Engineer: The target is the bacterial protein TdcF: MVFISGQLPINPATGEMPEGVSAQTEQSLKNLEAILNEAGCTFDNVVKSTCYLADMSYFGEMNAVYGKYFKGDYPARAAFAVKELPKKALVEIEMIAAK

The starting binder is a nanobody: EVQLVESGGGLVQAGDSLRLSCTASGRTIDSYLMAWFRQAPGKEREFVSVILARSGISDYADSVRGRFSISADSAKNTVYLQMNSLKPEDTAVYYCAVPRNIVIVKDLKPKYVHHWGQGTQVTVSS

Modelled complex:
Amino acid sequence: MVFISGQLPINPATGEMPEGVSAQTEQSLKNLEAILNEAGCTFDNVVKSTCYLADMSYFGEMNAVYGKYFKGDYPARAAFAVKELPKKALVEIEMIAAK
Amino acid sequence: EVQLVESGGGLVQAGDSLRLSCTASGRTIDSYLMAWFRQAPGKEREFVSVILARSGISDYADSVRGRFSISADSAKNTVYLQMNSLKPEDTAVYYCAVPRNIVIVKDLKPKYVHHWGQGTQVTVSS
């Protein structure tokens, strides 16, 4: 089992956070992809993901971007609204993968 | 900068329970993996348990599975290790840890830890 901490939508090279739900979701998933690849995994190895949103009204935009990263089998997923994410992020995504 | 302070260690008898706490400062634990390690006399630090602090999803070393339980309290920025049915072989210094942002549980080694606490002694007498 591979545990990956929740990824804020912050570019690790620049420290910048993009504006808007779609761009932030893309950034969080890019961060997750880099971490998965370091462990010898891809998104195909993901068995569970948890998506934290600043507001459930953002679900549609998040989901549209999220869906692009999975080729066939979708992991078990939970999505929750939280009162506040670190750095006033709109999205944070954590994942569990199996090798 | 994250700082980790463990507490709750002590001397107990075999079969007793003990709860360790690890309070983090400088950052919220919610975006981190949090772990416990232990080091018995003359041995290397070994993995005990790991948790995804926000979701509460956790895993354990086989030697403690079913006896130890890890949990997190985001409001207190604190991780707990509930240790039940303690055995003399559980005697060690217990360390709270922040590993890197990815953990392969079977292969979690001290070299993959970014921040350590100072440790708390647990002694289990027969």
């Amino acid at each position: 089992m591979v545990f990956i901490s929740g990824q804020l939508p912050i570019n690790p090279a620049t420290g910048e956070m993009p504006e808007g739900v779609s761009a932030q979701t893309e950034q969080s998933l890019k961060n997750l992809e880099a971490i998965l690849n370091e462990a010898g995994c891809t998104f195909d190895n993901v068995v569970k993901s948890t998506c934290y949103l600043a507001d459930m009204s953002y679900f549609g935009e998040m989901n549209a971007v999220y869906g692009k990263y999975f080729k066939g089998d979708y992991p078990a997923r939970a999505a929750f609204a939280v009162k506040e994410l670190p750095k006033k992020a709109l999205v944070e995504i954590e994942m569990i993968a199996a090798k | 900068e994250v700082q980790l302070v463990e507490s709750g260690g002590g001397l107990v008898q075999a079969g007793d329970s003990l709860r360790l706490s690890c309070t983090a400062s400088g950052r919220t634990i919610d975006s981190y993996l949090m772990a416990w390690f232990r080091q018995a006399p003359g041995k290397e630090r070994e993995f005990v348990s790991v948790i995804l602090a926000r979701s509460g999803i956790s895993d354990y070393a086989d030697s403690v599975r079913g006896r130890f339980s890890i949990s997190a309290d985001s409001a207190k920025n604190t991780v707990y290790l509930q240790m039940n049915s303690l055995k003399p072989e559980d005697t060690a210094v217990y360390y709270c840890a922040v590993p890197r942002n990815i953990v392969i549980v079977k292969d979690l080694k001290p070299k993959y830890v970014h921040h350590w606490g100072q440790g708390t002694q647990v002694t289990v007498s027969s």

Where do they meet?

Analyst: The binder's CDR3 pairs backbone to backbone with target M1, F3 and S5, and sets I102 between a strand and a helix. CDR1 and CDR2 surround target F3 with mostly hydrophobic side chains, while CDR2 also reaches target Y52, E92 and E94. Numbering is sequential along each chain, not an antibody scheme. All structures and binding effects here are computed, and none has been tested experimentally.

Engineer: With the start as our reference, what does Y32T+S58A do?

Analyst: It ranks higher and becomes the reference. Binder position 32 in CDR1 only grazes target S5 before and after, as position 58 in CDR2 does target F3. These contacts don't explain the gain, and neither mutation can be credited alone.

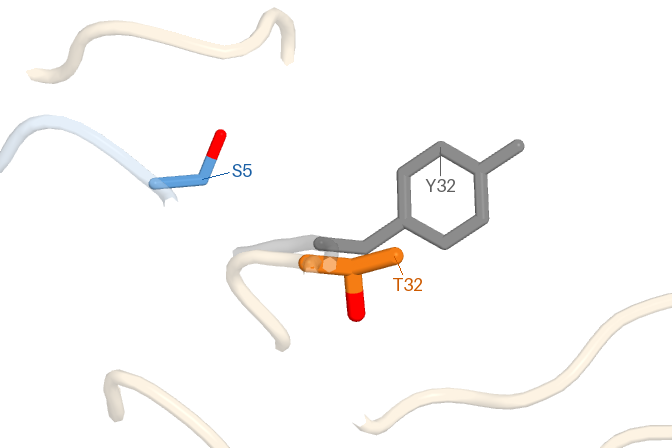
Y32T beside target S5, with the old side chain gray, the new one orange and target residues blue. The close-ups each come from a single predicted structure, whose polar contacts are dashed; the text goes by what most predictions agree on, which may be fewer bonds.

Engineer: What about I29F+I102F?

Analyst: It is predicted to bind far better, and both mutations carry forward. Binder F102 keeps isoleucine's contacts with target V2, I4, I35 and A39 and also reaches E38. Nearby, binder T32 gains hydrogen bonds to target S5 and G6, though binder S31 loses its bond to target E92. Binder position 29 has no stable contact either way, so a ring filling the hydrophobic patch at 102 is the likelier cause, although it isn't isolated.

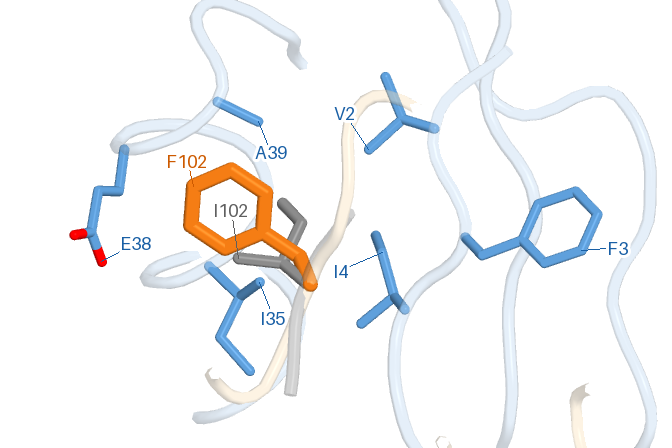
I102F among target V2, F3, I4, I35, E38 and A39.

Engineer: And S55Y+F102V?

Analyst: This design ranks far lower, so the reference stays. No reliable binding pose emerges. Valine probably underfills the patch that F102 covers, and tyrosine may crowd the spot where binder S55 hydrogen-bonds to target Y52 and E94. Either could be responsible.

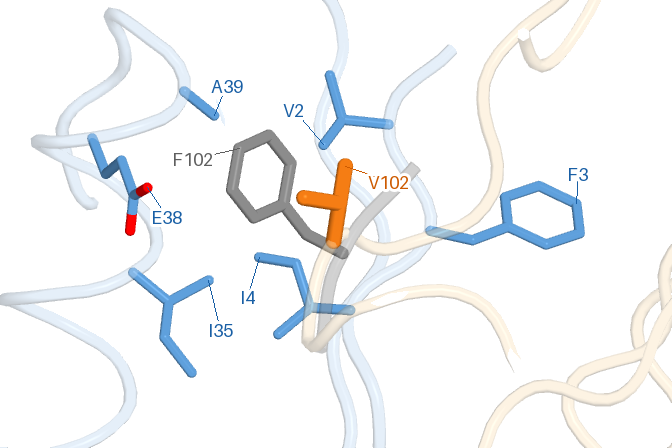
F102V laid onto the reference pose, near target V2, I4, I35, E38 and A39.

Engineer: How does L33A+D59H fare?

Analyst: It is predicted to impair binding severely and is dropped. The binder can't be placed with confidence. In the reference, its L33 rests against target F3 and S5, while its D59 only brushes F3. Losing leucine's bulk at that ring is a plausible cause, though the histidine may contribute.

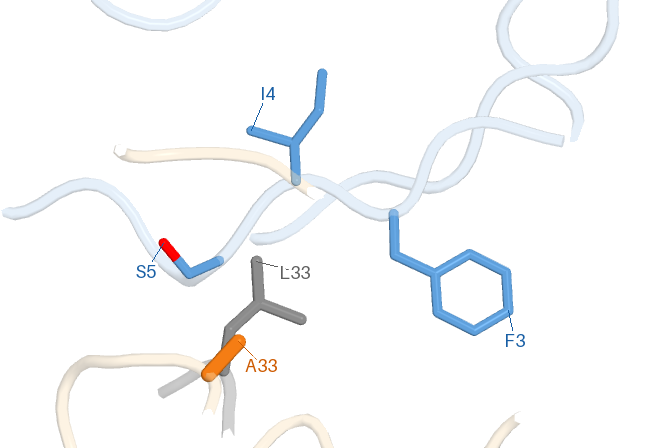
L33A beside target F3, I4 and S5.

Engineer: What happens with A58Q+R100E?

Analyst: The modelled interaction gets weaker, and neither mutation is kept. Binder position 58 stays at the fringe of target F3. In CDR3, R100 lightly touches target E38, whereas E100 has no lasting contact. Putting a negative charge near that glutamate may cause repulsion.

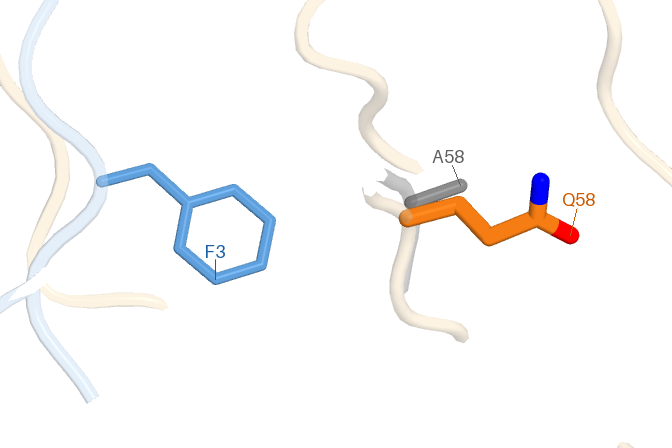
A58Q beside target F3.

Engineer: And L52P+R54K, both in CDR2?

Analyst: The pair ranks lower and is set aside. Binder L52 lies against target F3, E94 and I96, and proline no longer reaches I96. Binder K54 keeps arginine's packing against target Y52 and its salt bridge to target E92, but binder T32 loses its hydrogen bonds. Thinner hydrophobic cover may be the cost, though lysine could share the blame.

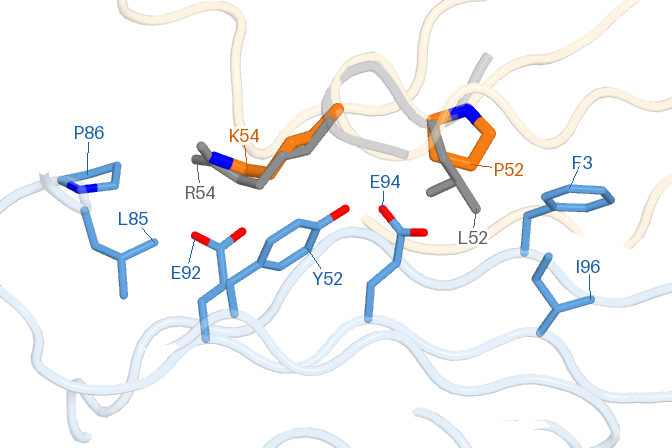
L52P+R54K with target F3, Y52, E92, E94 and I96.

Engineer: What if the pair is R54K+S55G?

Analyst: That is predicted to destabilize the complex, so the reference holds. Lysine again keeps the contacts with target Y52 and E92. Glycine removes the hydroxyl that bonds to target E94, though its backbone bonds there instead. The contacts don't clearly explain the loss; a more flexible loop or a poorer fit for lysine might.

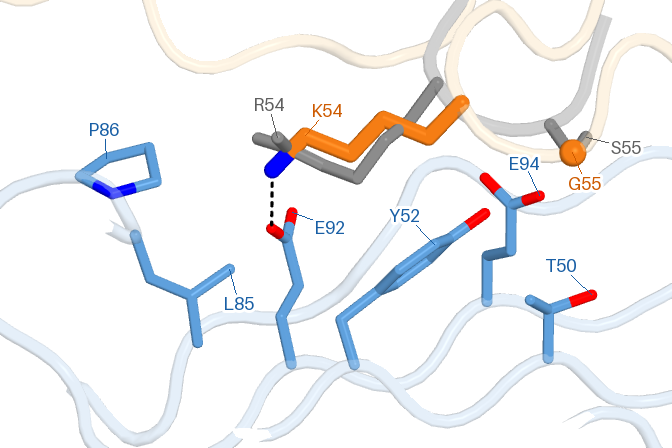
R54K+S55G with target T50, Y52, E92 and E94.

Engineer: How about R54N+N101M?

Analyst: It is predicted to bind worse and isn't retained. Binder N54 still touches target Y52, but a neutral amide can't form the salt bridge to target E92. In CDR3, M101 keeps the backbone bond to target S5 and loses asparagine's contact with target I35. Either loss may matter, despite a salt bridge gained between binder R100 and target E38.

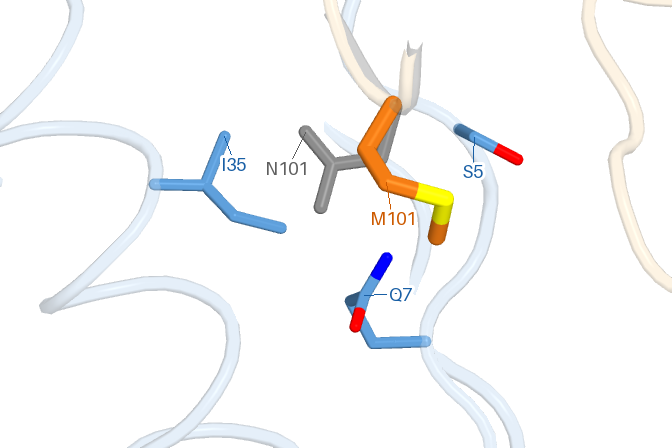
N101M near target S5, Q7 and I35.

Engineer: What does L52N+A58T give?

Analyst: A much weaker modelled interaction, leaving the reference in place. Binder N52 trades leucine's packing against target F3, E94 and I96 for a hydrogen bond to E94, and binder S55 loses its bonds to target Y52 and E94. Binder position 58 remains peripheral. The likely lesson is that a small polar group poorly replaces leucine on this largely hydrophobic surface.

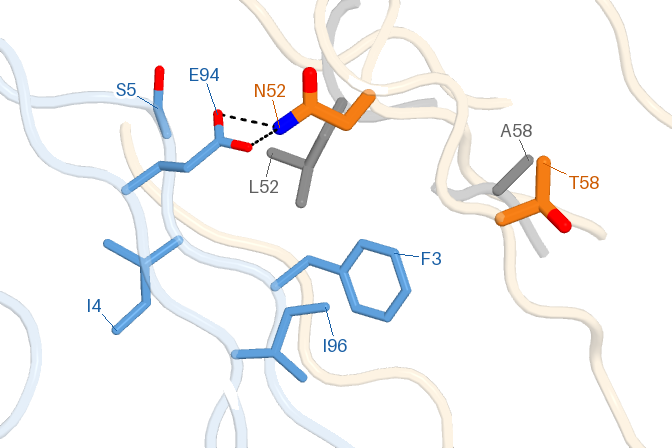
L52N+A58T with target F3, I4, S5, E94 and I96.

Engineer: And L33M+I57E?

Analyst: It ranks about the same, so the reference is unchanged. Binder M33 covers target F3 and S5 as leucine does. Binder E57 gives up target F3, stays against K48 and I96, and adds a salt bridge to that lysine. The new charge pair may roughly offset the lost packing.

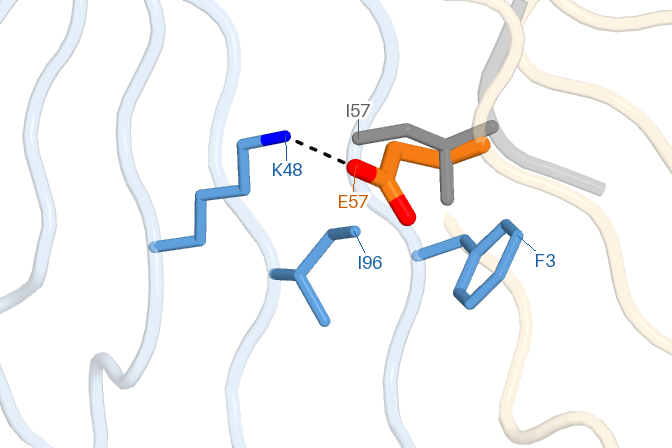
I57E beside target F3, K48 and I96.

Engineer: What comes of A58T+F102S?

Analyst: It is predicted to bind far worse and is discarded. There is no dependable pose to inspect. Since binder A58 hardly meets the target, suspicion falls on position 102, where a small, polar serine can't cover target V2, I4, I35 and A39 as a ring does. That fits the design containing F102V, though neither isolates the position.

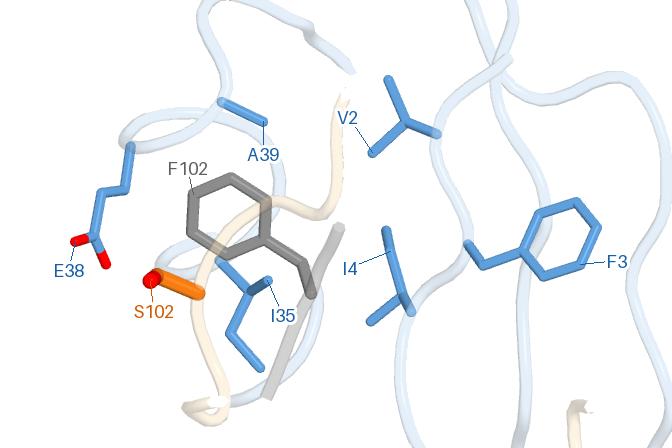
F102S laid onto the reference pose, near target V2, I4, I35, E38 and A39.

Engineer: How does L33K+N101D compare?

Analyst: It ranks far below the reference and goes no further. With no trustworthy pose, the explanation rests on the old contacts: binder L33 against target F3, and binder N101 against target I35. Both mutations bring a charge to a hydrophobic neighbor, where shedding water is probably costly.

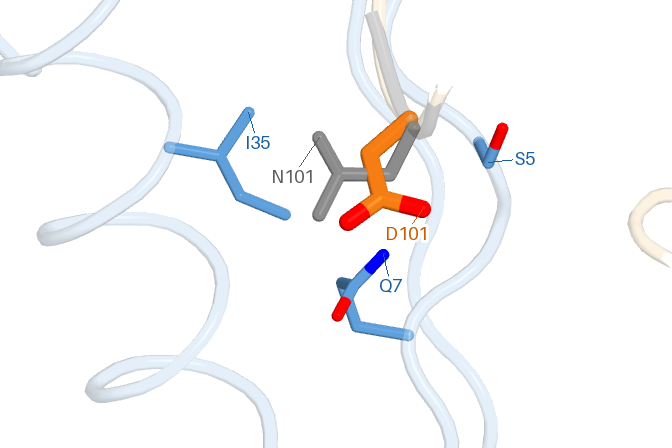
N101D near target S5, Q7 and I35.

Engineer: What about I57P+K106E?

Analyst: This pair is predicted to stabilize the complex and becomes the reference. Binder P57 keeps isoleucine's contacts with target F3, K48 and I96, and may stiffen CDR2. In CDR3, K106 has no steady partner, whereas E106 hydrogen-bonds to the backbone of target M1. Binder T32 also gains bonds to target S5 and E94, while F102 loses target V2. Either mutation could supply the benefit.

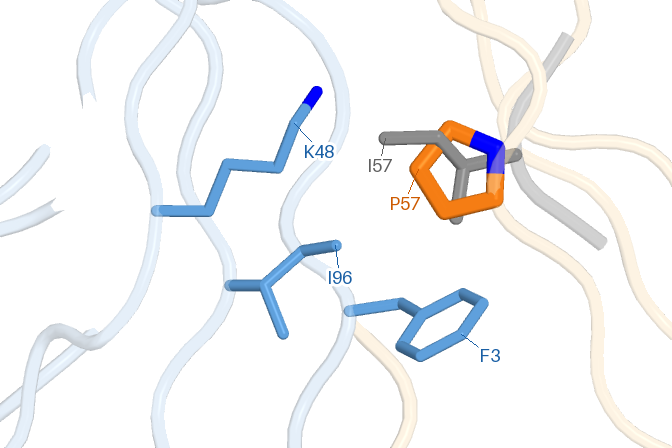
I57P beside target F3, K48 and I96.

Engineer: And D30I+A53W?

Analyst: The modelled interaction gets stronger, and both join the reference. In CDR1, position 30 lies against target L8 and P86 before and after, and isoleucine plausibly suits those nonpolar loop residues better than aspartate. Binder P57 loses touch with target F3. Binder position 53 makes no persistent contact as either residue, but an indirect effect of tryptophan remains possible.

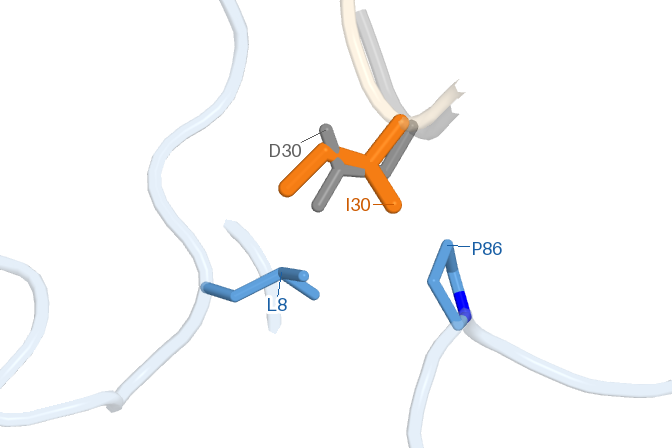
D30I beside target L8 and P86.

Engineer: What is the effect of L52Y+R100I?

Analyst: It is predicted to impair binding greatly, so neither is adopted. Binder Y52 keeps leucine's contacts and adds hydrogen bonds to the backbone of target I4 and M95. However, binder V103 and V105 lose their packing against target F3 and M1, respectively. Binder I100 skims target S5, where arginine skims E38. The bulky tyrosine may disturb CDR3, or losing the positive charge may hurt; added hydrogen bonds don't guarantee a gain.

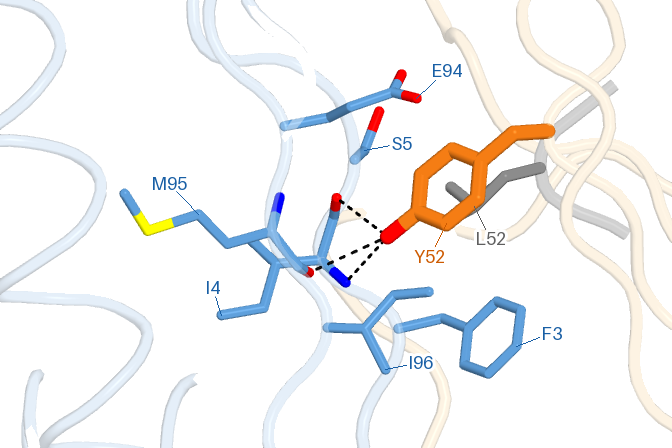
L52Y among target F3, I4, S5, E94, M95 and I96.

Engineer: And I104T+E106R?

Analyst: Predicted binding is essentially unchanged, and the reference stands. Binder position 104 has only glancing contact with target M1 and V2 either way. Binder R106 loses glutamate's bond to target M1, which suggests that bond is dispensable, unless threonine compensates.

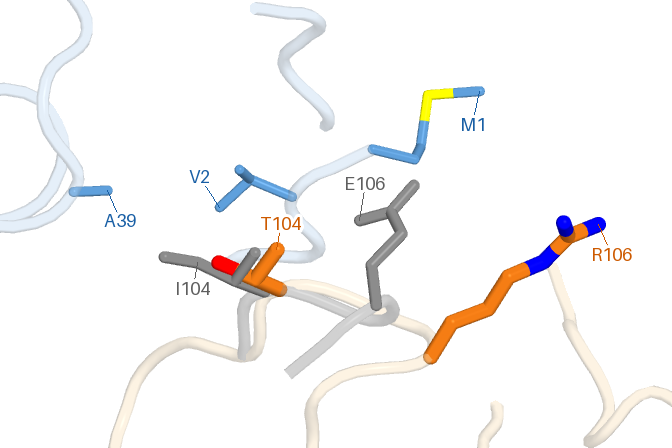
I104T+E106R near target M1, V2 and A39.

Engineer: Which design ranks highest overall?

Analyst: The one carrying I29F+D30I+Y32T+A53W+I57P+S58A+I102F+K106E. It is predicted to bind far better than the start, with a confidently modelled interface. Its sequence is: EVQLVESGGGLVQAGDSLRLSCTASGRTFISTLMAWFRQAPGKEREFVSVILWRSGPADYADSVRGRFSISADSAKNTVYLQMNSLKPEDTAVYYCAVPRNFVIVEDLKPKYVHHWGQGTQVTVSS

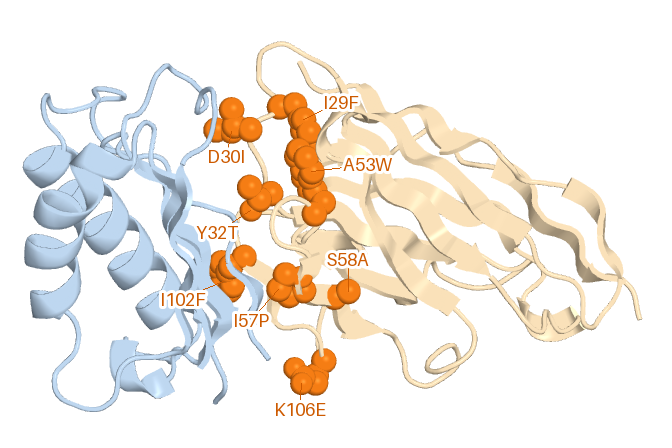
The whole final complex, with the target pale blue, the binder pale orange and side chains that differ from the start as orange spheres.

Engineer: So what does this target want from a binder?

Analyst: The predictions favor backbone pairing flanked by well-fitted hydrophobic side chains. Binder N101, V103 and V105 pair with target S5, F3 and M1, while an aromatic F102 covers target I4 and the helix at I35, E38 and A39. Binder L33, V50 and L52 enclose target F3, with medium-sized nonpolar residues preferred at 33 and 52; methionine appears tolerated at 33. A nonpolar residue at binder position 30 seems to suit target L8 and P86, and binder P57 fits against target K48 and I96.

On the polar side, they favor binder R54 against target Y52 and E92, and the small hydroxyl residues T32 and S55 bonding to target E94. Binder positions 104 and 106 look more permissive.

They disfavor a small residue at binder position 102, alanine or lysine at 33, and proline, asparagine or tyrosine at 52. Designs replacing binder R54, S55, R100 or N101 also rank lower. Because the mutations come in pairs, each single-position preference remains an inference.